# A nanobody against a helical site on a VbhA domain protein

A helical surface that mixes aromatic and aliphatic side chains with acids and amides poses a chemical problem: a binder must cover the nonpolar patches without stranding the polar groups beside them. The target here was the antitoxin VbhA domain-containing protein from Emdodecavirus, possibly a single domain of it, and the binder was a 116-residue nanobody. All structures and all effects on binding were computed, not measured.

Target sequence: MLYERFARDLSEELFNSVYDDLMALAESQQKSIHAANGKMYAGECQEKLNAFCHGKLSLGDALDFIKIQKAYGK

Starting nanobody: EVQLVESGGGLVQAGGSLRLSCAASGSISRVNAMGWYRQAPGKQRVVVASIMPLGDTDYSNSVKGRFTISRDNAKNTVYLQMNSLKPEDTAVYYCWLRKGLNRDYWGQGTQVTVSS

This is the structural model for those sequences.
Amino acid sequence: MLYERFARDLSEELFNSVYDDLMALAESQQKSIHAANGKMYAGECQEKLNAFCHGKLSLGDALDFIKIQKAYGK
Amino acid sequence: EVQLVESGGGLVQAGGSLRLSCAASGSISRVNAMGWYRQAPGKQRVVVASIMPLGDTDYSNSVKGRFTISRDNAKNTVYLQMNSLKPEDTAVYYCWLRKGLNRDYWGQGTQVTVSS
């Protein structure tokens, strides 16, 4: 019981970290698209956020996407 | 955890309108999605509409063009504007919220009855 609650809490912390990173990437990309084009449309980061929130993107795939985005944006 | 309080149901004639409200309280940061499901007598509960964290919406085919989901982030409240109501829209409407790893929360439901 204690170990199950600890494992759940750790999983929620990871979920929240991934959620926050995807949200930040999506908001940043949206601002860049607007600044460059003067238009608002969903970029890849917003699509990944939505998929993650729908359970259609795994934690592992989301982490990989975040790593690529952060590395590429350097 | 999360509490959901629904309001706005009632009896309305076909062709009429209703606006449902659902206020969320409790641990409501990082909500994955909010929305509405409905359950007609003798039927399974089915999705009506959902709204995503950055505002994207999705609707069942039976309500597209007639229903509009929206959210007031300051009030943590989701709305369902239901126009051009039909008798087949008669159901108990449930507010729904998904948070974290597939943690779903449900309201108690509000009855919508559309008379012909």

Residues are numbered sequentially along each chain, not by an antibody scheme. Every mutation was made in the nanobody, and each candidate was built on and compared with the incumbent, the best design up to that point. The starting design had no reliably modelled position on the target.

## The three CDR loops

Consider P53I in CDR2, which was predicted to worsen binding. Isoleucine lifts proline's constraint on the backbone, but neither design docked convincingly, so no contacts could explain the loss.

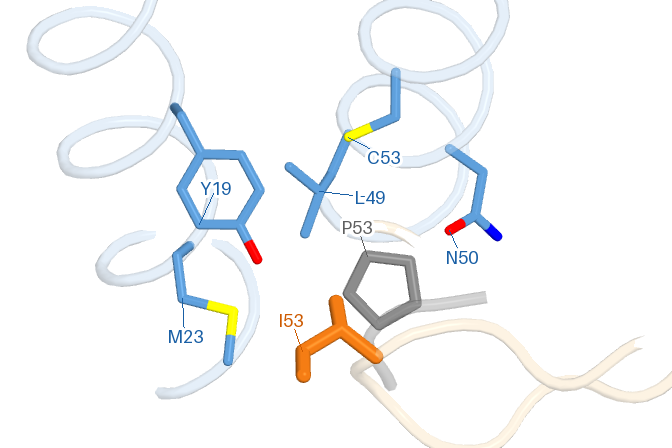
P53I near target Y19, M23 and C53, with the old side chain gray, the new one orange and target residues blue. Only one of the repeated predictions is pictured each time, with dashes for its possible hydrogen bonds; the text follows the consensus of the predictions, so the two can differ.

In the variant combining N32Y (CDR1), L54R (CDR2) and L101R (CDR3), the modelled hold on the target was weaker. It added an aromatic ring and two positive charges, whose effects could not be separated, and its placement remained uncertain.

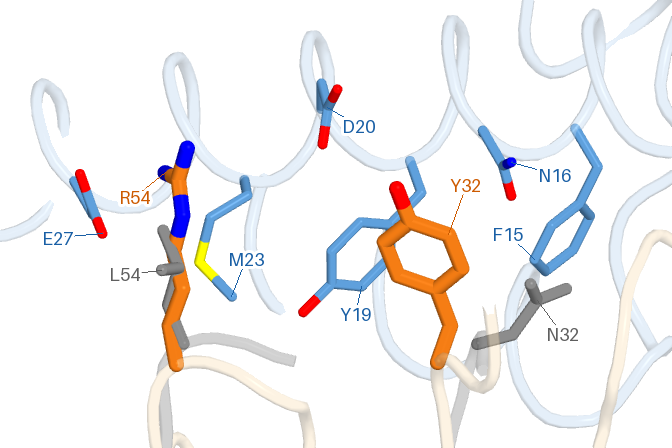
L54R and N32Y near target F15, Y19, M23 and E27, with the old binder laid onto the new pose.

For V31I in CDR1, the prediction was essentially no change in binding. The extra methylene group did not settle the pose, and the starting design remained the incumbent.

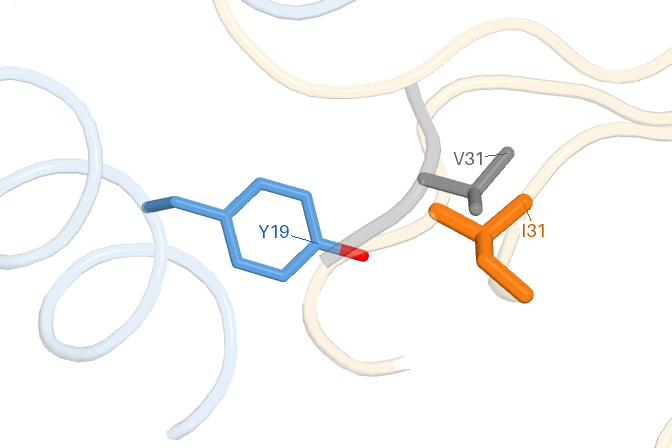
V31I beside target Y19.

With R30K in CDR1, the computed interaction was undermined. Lysine keeps the charge but offers fewer hydrogen-bond donors than arginine, although no dependable structure showed whether that mattered.

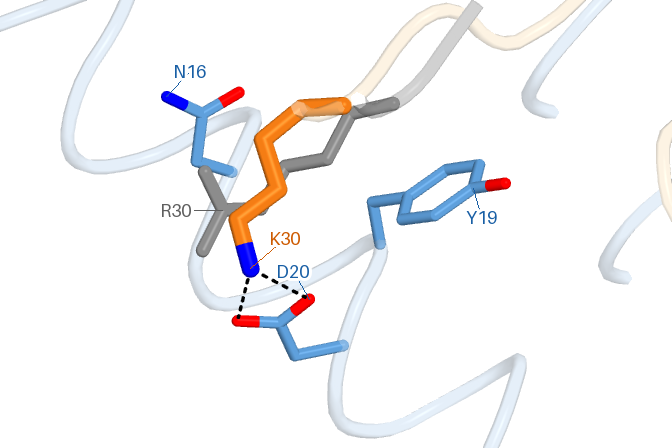
R30K near target N16, Y19 and D20.

R30Y, L54M and L101F together were predicted to worsen binding. This set removed a charge and put aromatic rings in CDR1 and CDR3, again without a defined interface.

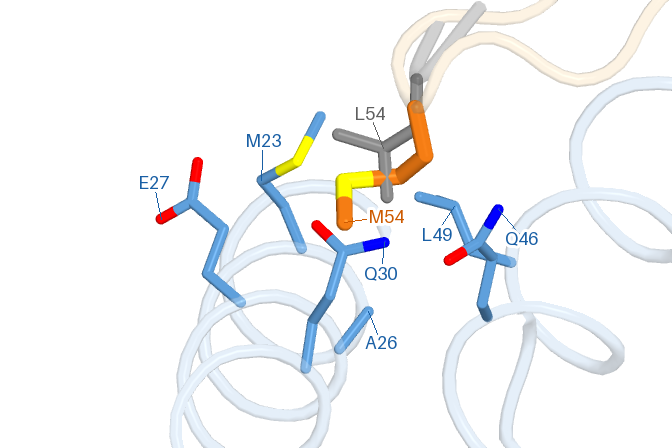
L54M near target M23, A26, E27 and Q30.

In the P53F, L54T and R98V variant, the predicted hold was weaker. CDR2 gained a ring and a hydroxyl while CDR3 lost a charge, but the docking was too uncertain to assign a cause.

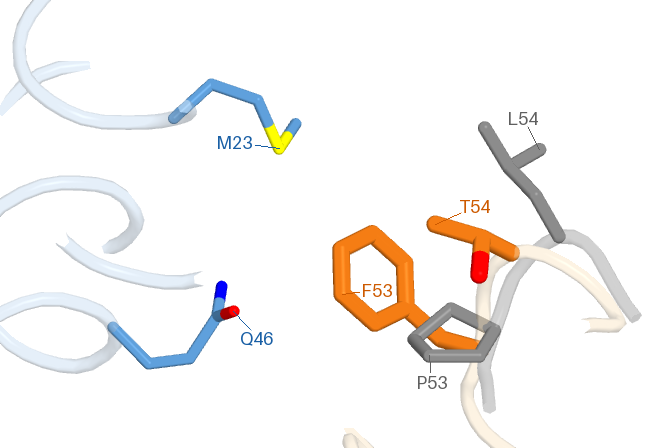
P53F and L54T near target M23 and Q46, with the old binder laid onto the new pose.

For R30G, V31I and L54F, the computed verdict was reduced binding. V31I alone had been neutral, which cast some suspicion on the other mutations, though there were no trustworthy contacts to consult.

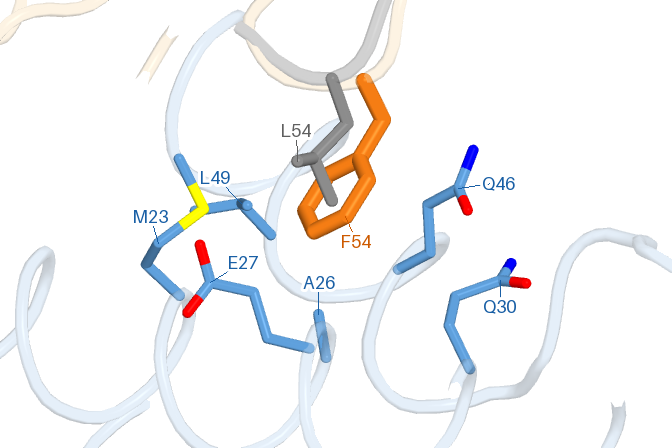
L54F near target M23, A26, E27 and L49.

## Nonpolar positions in CDR3 and CDR2

Owing to L101N, the predicted interaction was weakened. A polar amide replaced a hydrophobic side chain in CDR3, and the binding mode stayed unresolved.

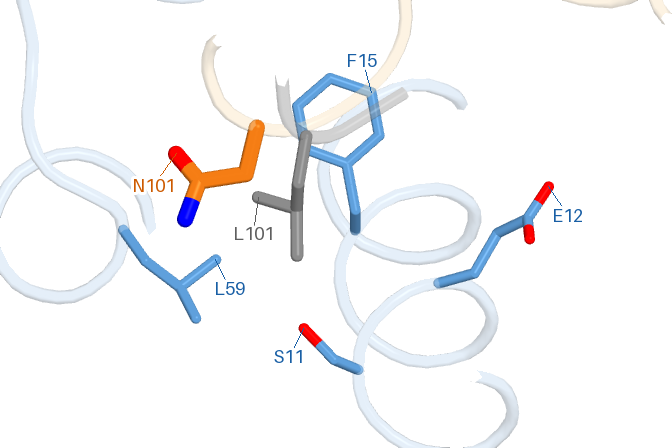
L101N near target S11, E12 and F15.

Consider L54R on its own, which was expected to worsen binding. Whether the new charge had a partner could not be judged without a credible pose.

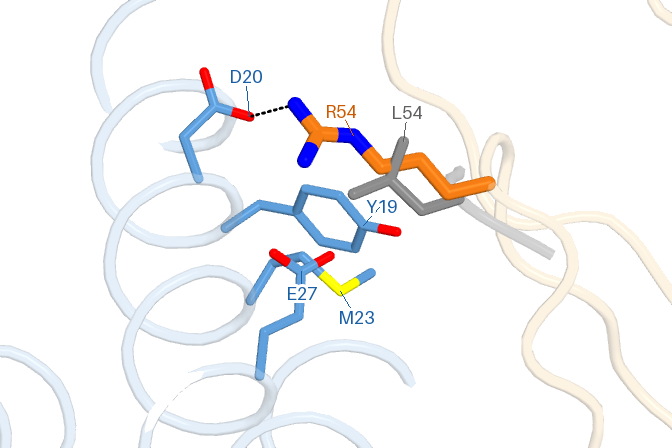
L54R near target D20, M23 and E27, with the old binder laid onto the new pose.

In the M52L variant, the modelled hold was weaker. A branched side chain replaced a flexible one in CDR2, but the uncertain structure offered no explanation.

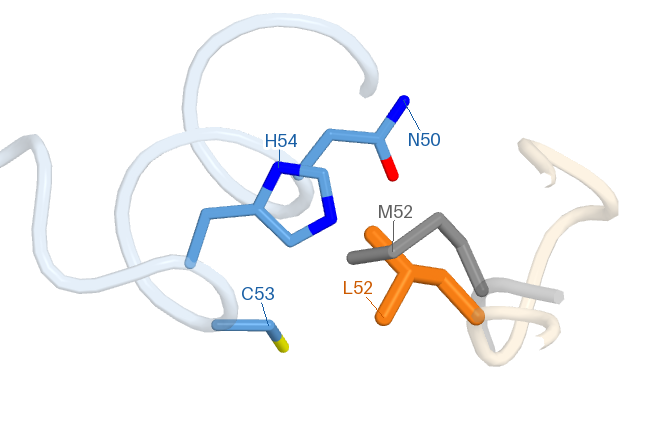
M52L near target N50, C53 and H54.

For L54W, the prediction was reduced binding. The large indole did not anchor CDR2 in any reliable position, and the starting design was still the incumbent.

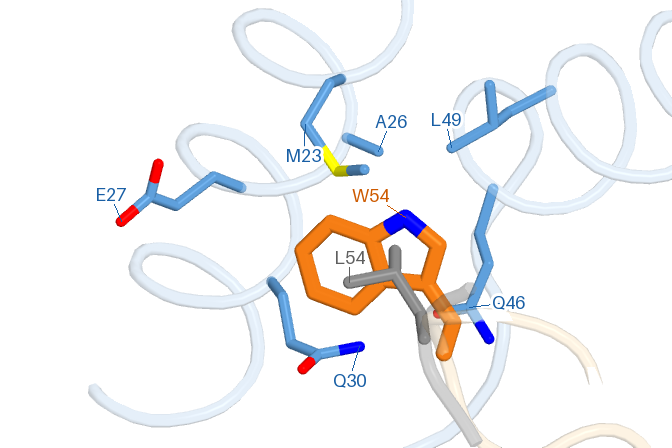
L54W near target M23, E27, Q30 and L49.

## The helical face of the target

With N32L in CDR1, the predicted interaction was greatly reinforced. A well-defined pose emerged, in which the leucine lay against target F15, Y19 and C53. Two aromatic rings and a cysteine form a largely nonpolar patch, which probably suited leucine better than an amide that is costly to remove from water. This candidate became the incumbent.

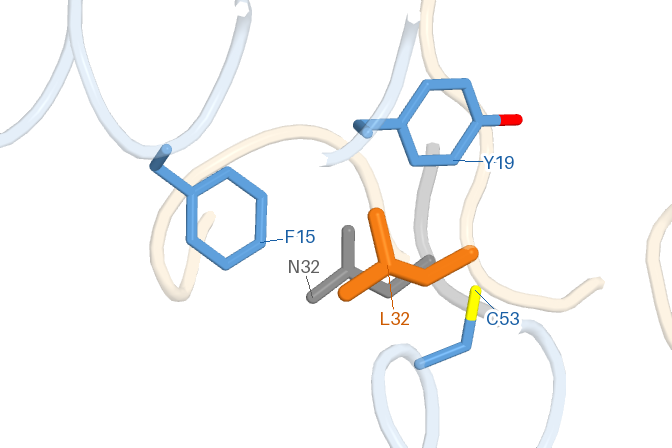
N32L with target F15, Y19 and C53.

M52F, D56L and G100S together were predicted to improve binding, and all three were carried forward. In CDR2, M52 had rested on target N50, C53 and H54, whereas F52 covered target M23, L49, N50 and C53. Binder D56 had hydrogen-bonded to target Q46 and N50, while L56 instead lay on target M23, A26 and Q30. In CDR3, G100 had only grazed target F15 and N16, and S100 formed a hydrogen bond to target E12.

The pose also shifted. The binder's L32 backbone took over from the V31 backbone in hydrogen-bonding to target Y19, binder A33 met target C53, and framework Y37 gained a hydrogen bond to target H54. Binder R30 lost its packing against target N16 and Y19. Wider nonpolar coverage around target M23 was a plausible source of the gain, but no single mutation could be credited.

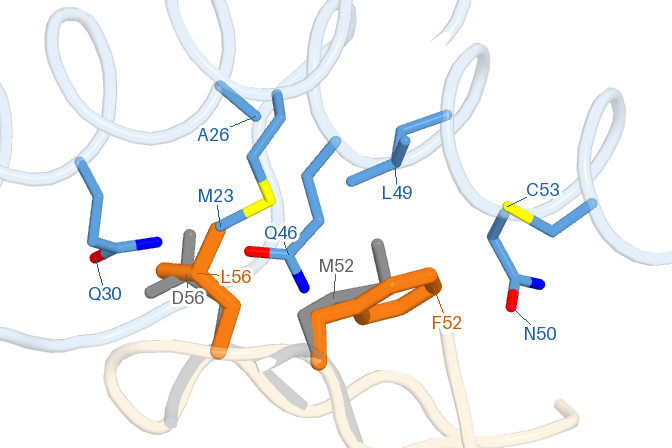
M52F and D56L near target M23, A26, Q30, L49 and C53, with the old binder laid onto the new pose.

In the R30H variant, the modelled hold was far weaker. Binder R30 had formed a salt bridge with target D20, and with histidine the whole pose became unreliable. Histidine is shorter and mostly uncharged, so it probably could not maintain that pairing. The earlier loss with lysine, though seen without a dependable pose, suggested that charge alone might not suffice.

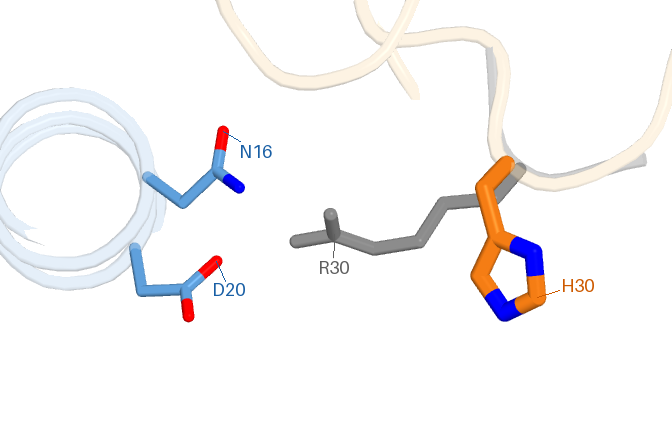
R30H near target N16 and D20, with the variant laid onto the earlier design's pose.

For L54R, now made on this incumbent, the prediction was enhanced binding. Leucine had lain against target M23 and E27. Arginine gave up M23 but kept contact with E27 and added a salt bridge to it. The same mutation had been unfavorable in the starting design, so its benefit apparently depended on CDR2 already being positioned beside the acid. R54 was retained.

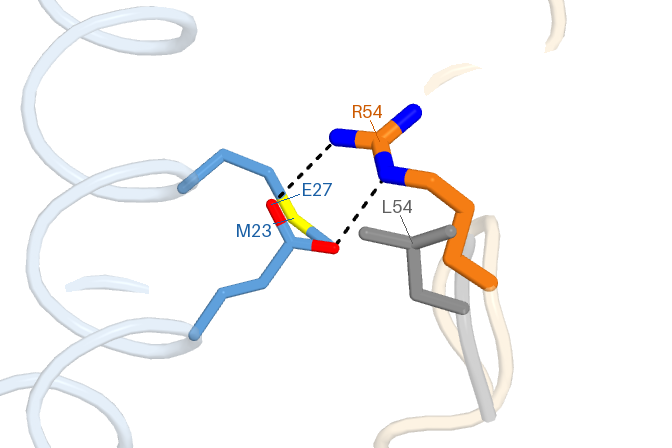
L54R with target M23 and E27.

## Around the hydrophobic core of the interface

With T57R in CDR2, the computed interaction was essentially undisturbed. Both residues hydrogen-bonded to target Q46 through the backbone, which likely made the side chain unimportant. The incumbent kept T57.

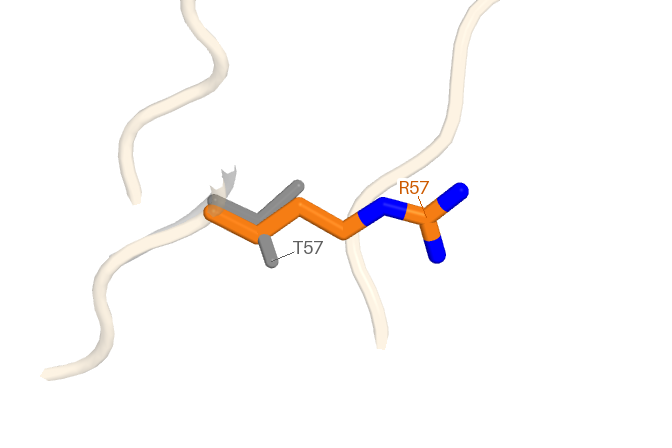
T57R, with no target residue close enough to be drawn.

Consider S100Y in CDR3, which was predicted to worsen binding. In the incumbent, serine by then only brushed target E12 and F15. Tyrosine reached target N16, but binder L101 lost contact with target S11, and binder N102 lost its hydrogen bond to target E12. The bulky ring seemed to gain its own contact at its neighbors' expense.

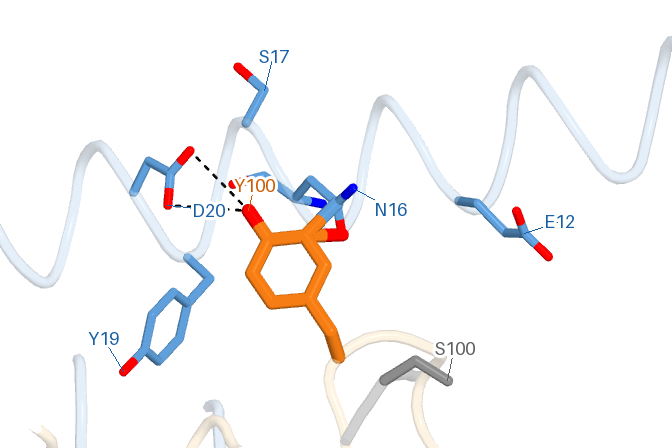
S100Y near target E12, N16 and Y19.

In the P53Y variant, the predicted hold was weaker. Proline had made only glancing contact with target Y19 and M23, whereas tyrosine lay against Y19 and formed a backbone hydrogen bond to it. Binder R54 gained contact with target M23 and binder L56 with target E27, while binder A33 left target C53. The contacts did not readily explain the loss. Proline may have helped shape CDR2, an inference consistent with the earlier P53I result.

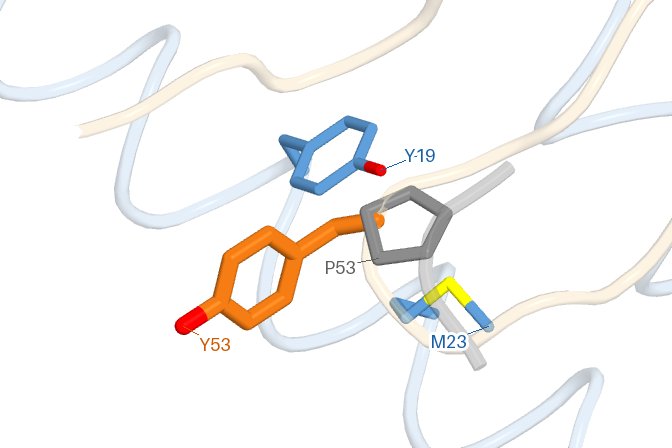
P53Y with target Y19 and M23.

For L32F, P53E and R54P together, the computed verdict was sharply reduced binding. F32 kept leucine's contacts with target F15 and Y19 and added N16, and E53 made a backbone hydrogen bond to target Y19. P54 touched target M23 and E27 but could not form arginine's salt bridge, and binder N102 lost its hydrogen bond to target E12. These lost polar contacts and the relocated proline may all have contributed, but their shares were not isolated.

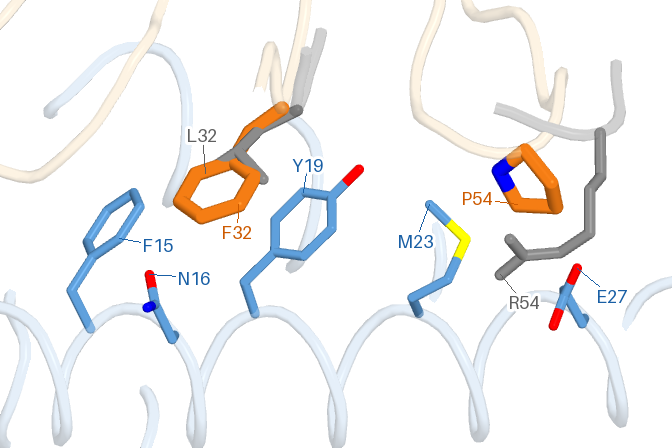
L32F and R54P near target F15, Y19, M23 and E27.

## The assembled interface

The best design overall carried N32L, M52F, L54R, D56L and G100S. It had a confidently modelled interface and was predicted to bind far better than the starting nanobody.

Final nanobody: EVQLVESGGGLVQAGGSLRLSCAASGSISRVLAMGWYRQAPGKQRVVVASIFPRGLTDYSNSVKGRFTISRDNAKNTVYLQMNSLKPEDTAVYYCWLRKSLNRDYWGQGTQVTVSS

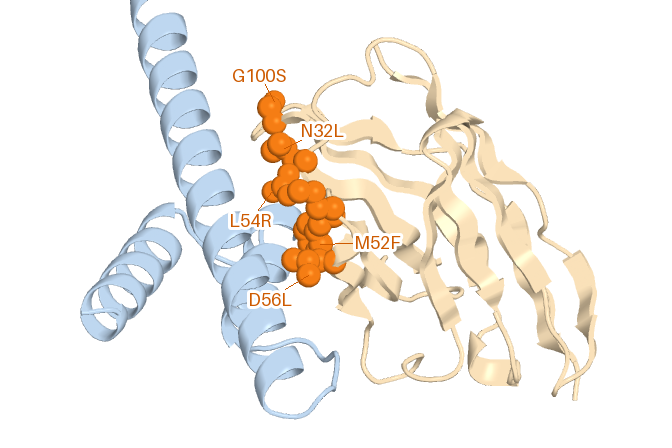
The final complex, with the target pale blue, the binder pale orange and the side chains that differ from the start as orange spheres.

The predictions favored nonpolar side chains over the target's hydrophobic patches. The clearest case was leucine at binder position 32, against target F15 and Y19. Binder F52 and L56, supported only as part of a group, covered the surface around target M23. Binder W96 and R98 lay against target C53, and L101 against target S11 and F15.

Around that core, the models favored polar partners. Arginine at binder position 54 paired with target E27 once the pose was established. Arginine at 30 was also worth keeping, although its salt bridge to target D20 was not among the final contacts. Hydrogen bonds linked binder Y37 and S50 to target H54, binder D58 and the T57 backbone to target Q46, and binder N102 to target E12.

The predictions argued against an amide at binder position 32, a bulky ring at 100, and replacing R30 or P53. They also cautioned against judging a mutation by its new contacts alone, since both tyrosine substitutions on the docked design added contacts yet weakened predicted binding.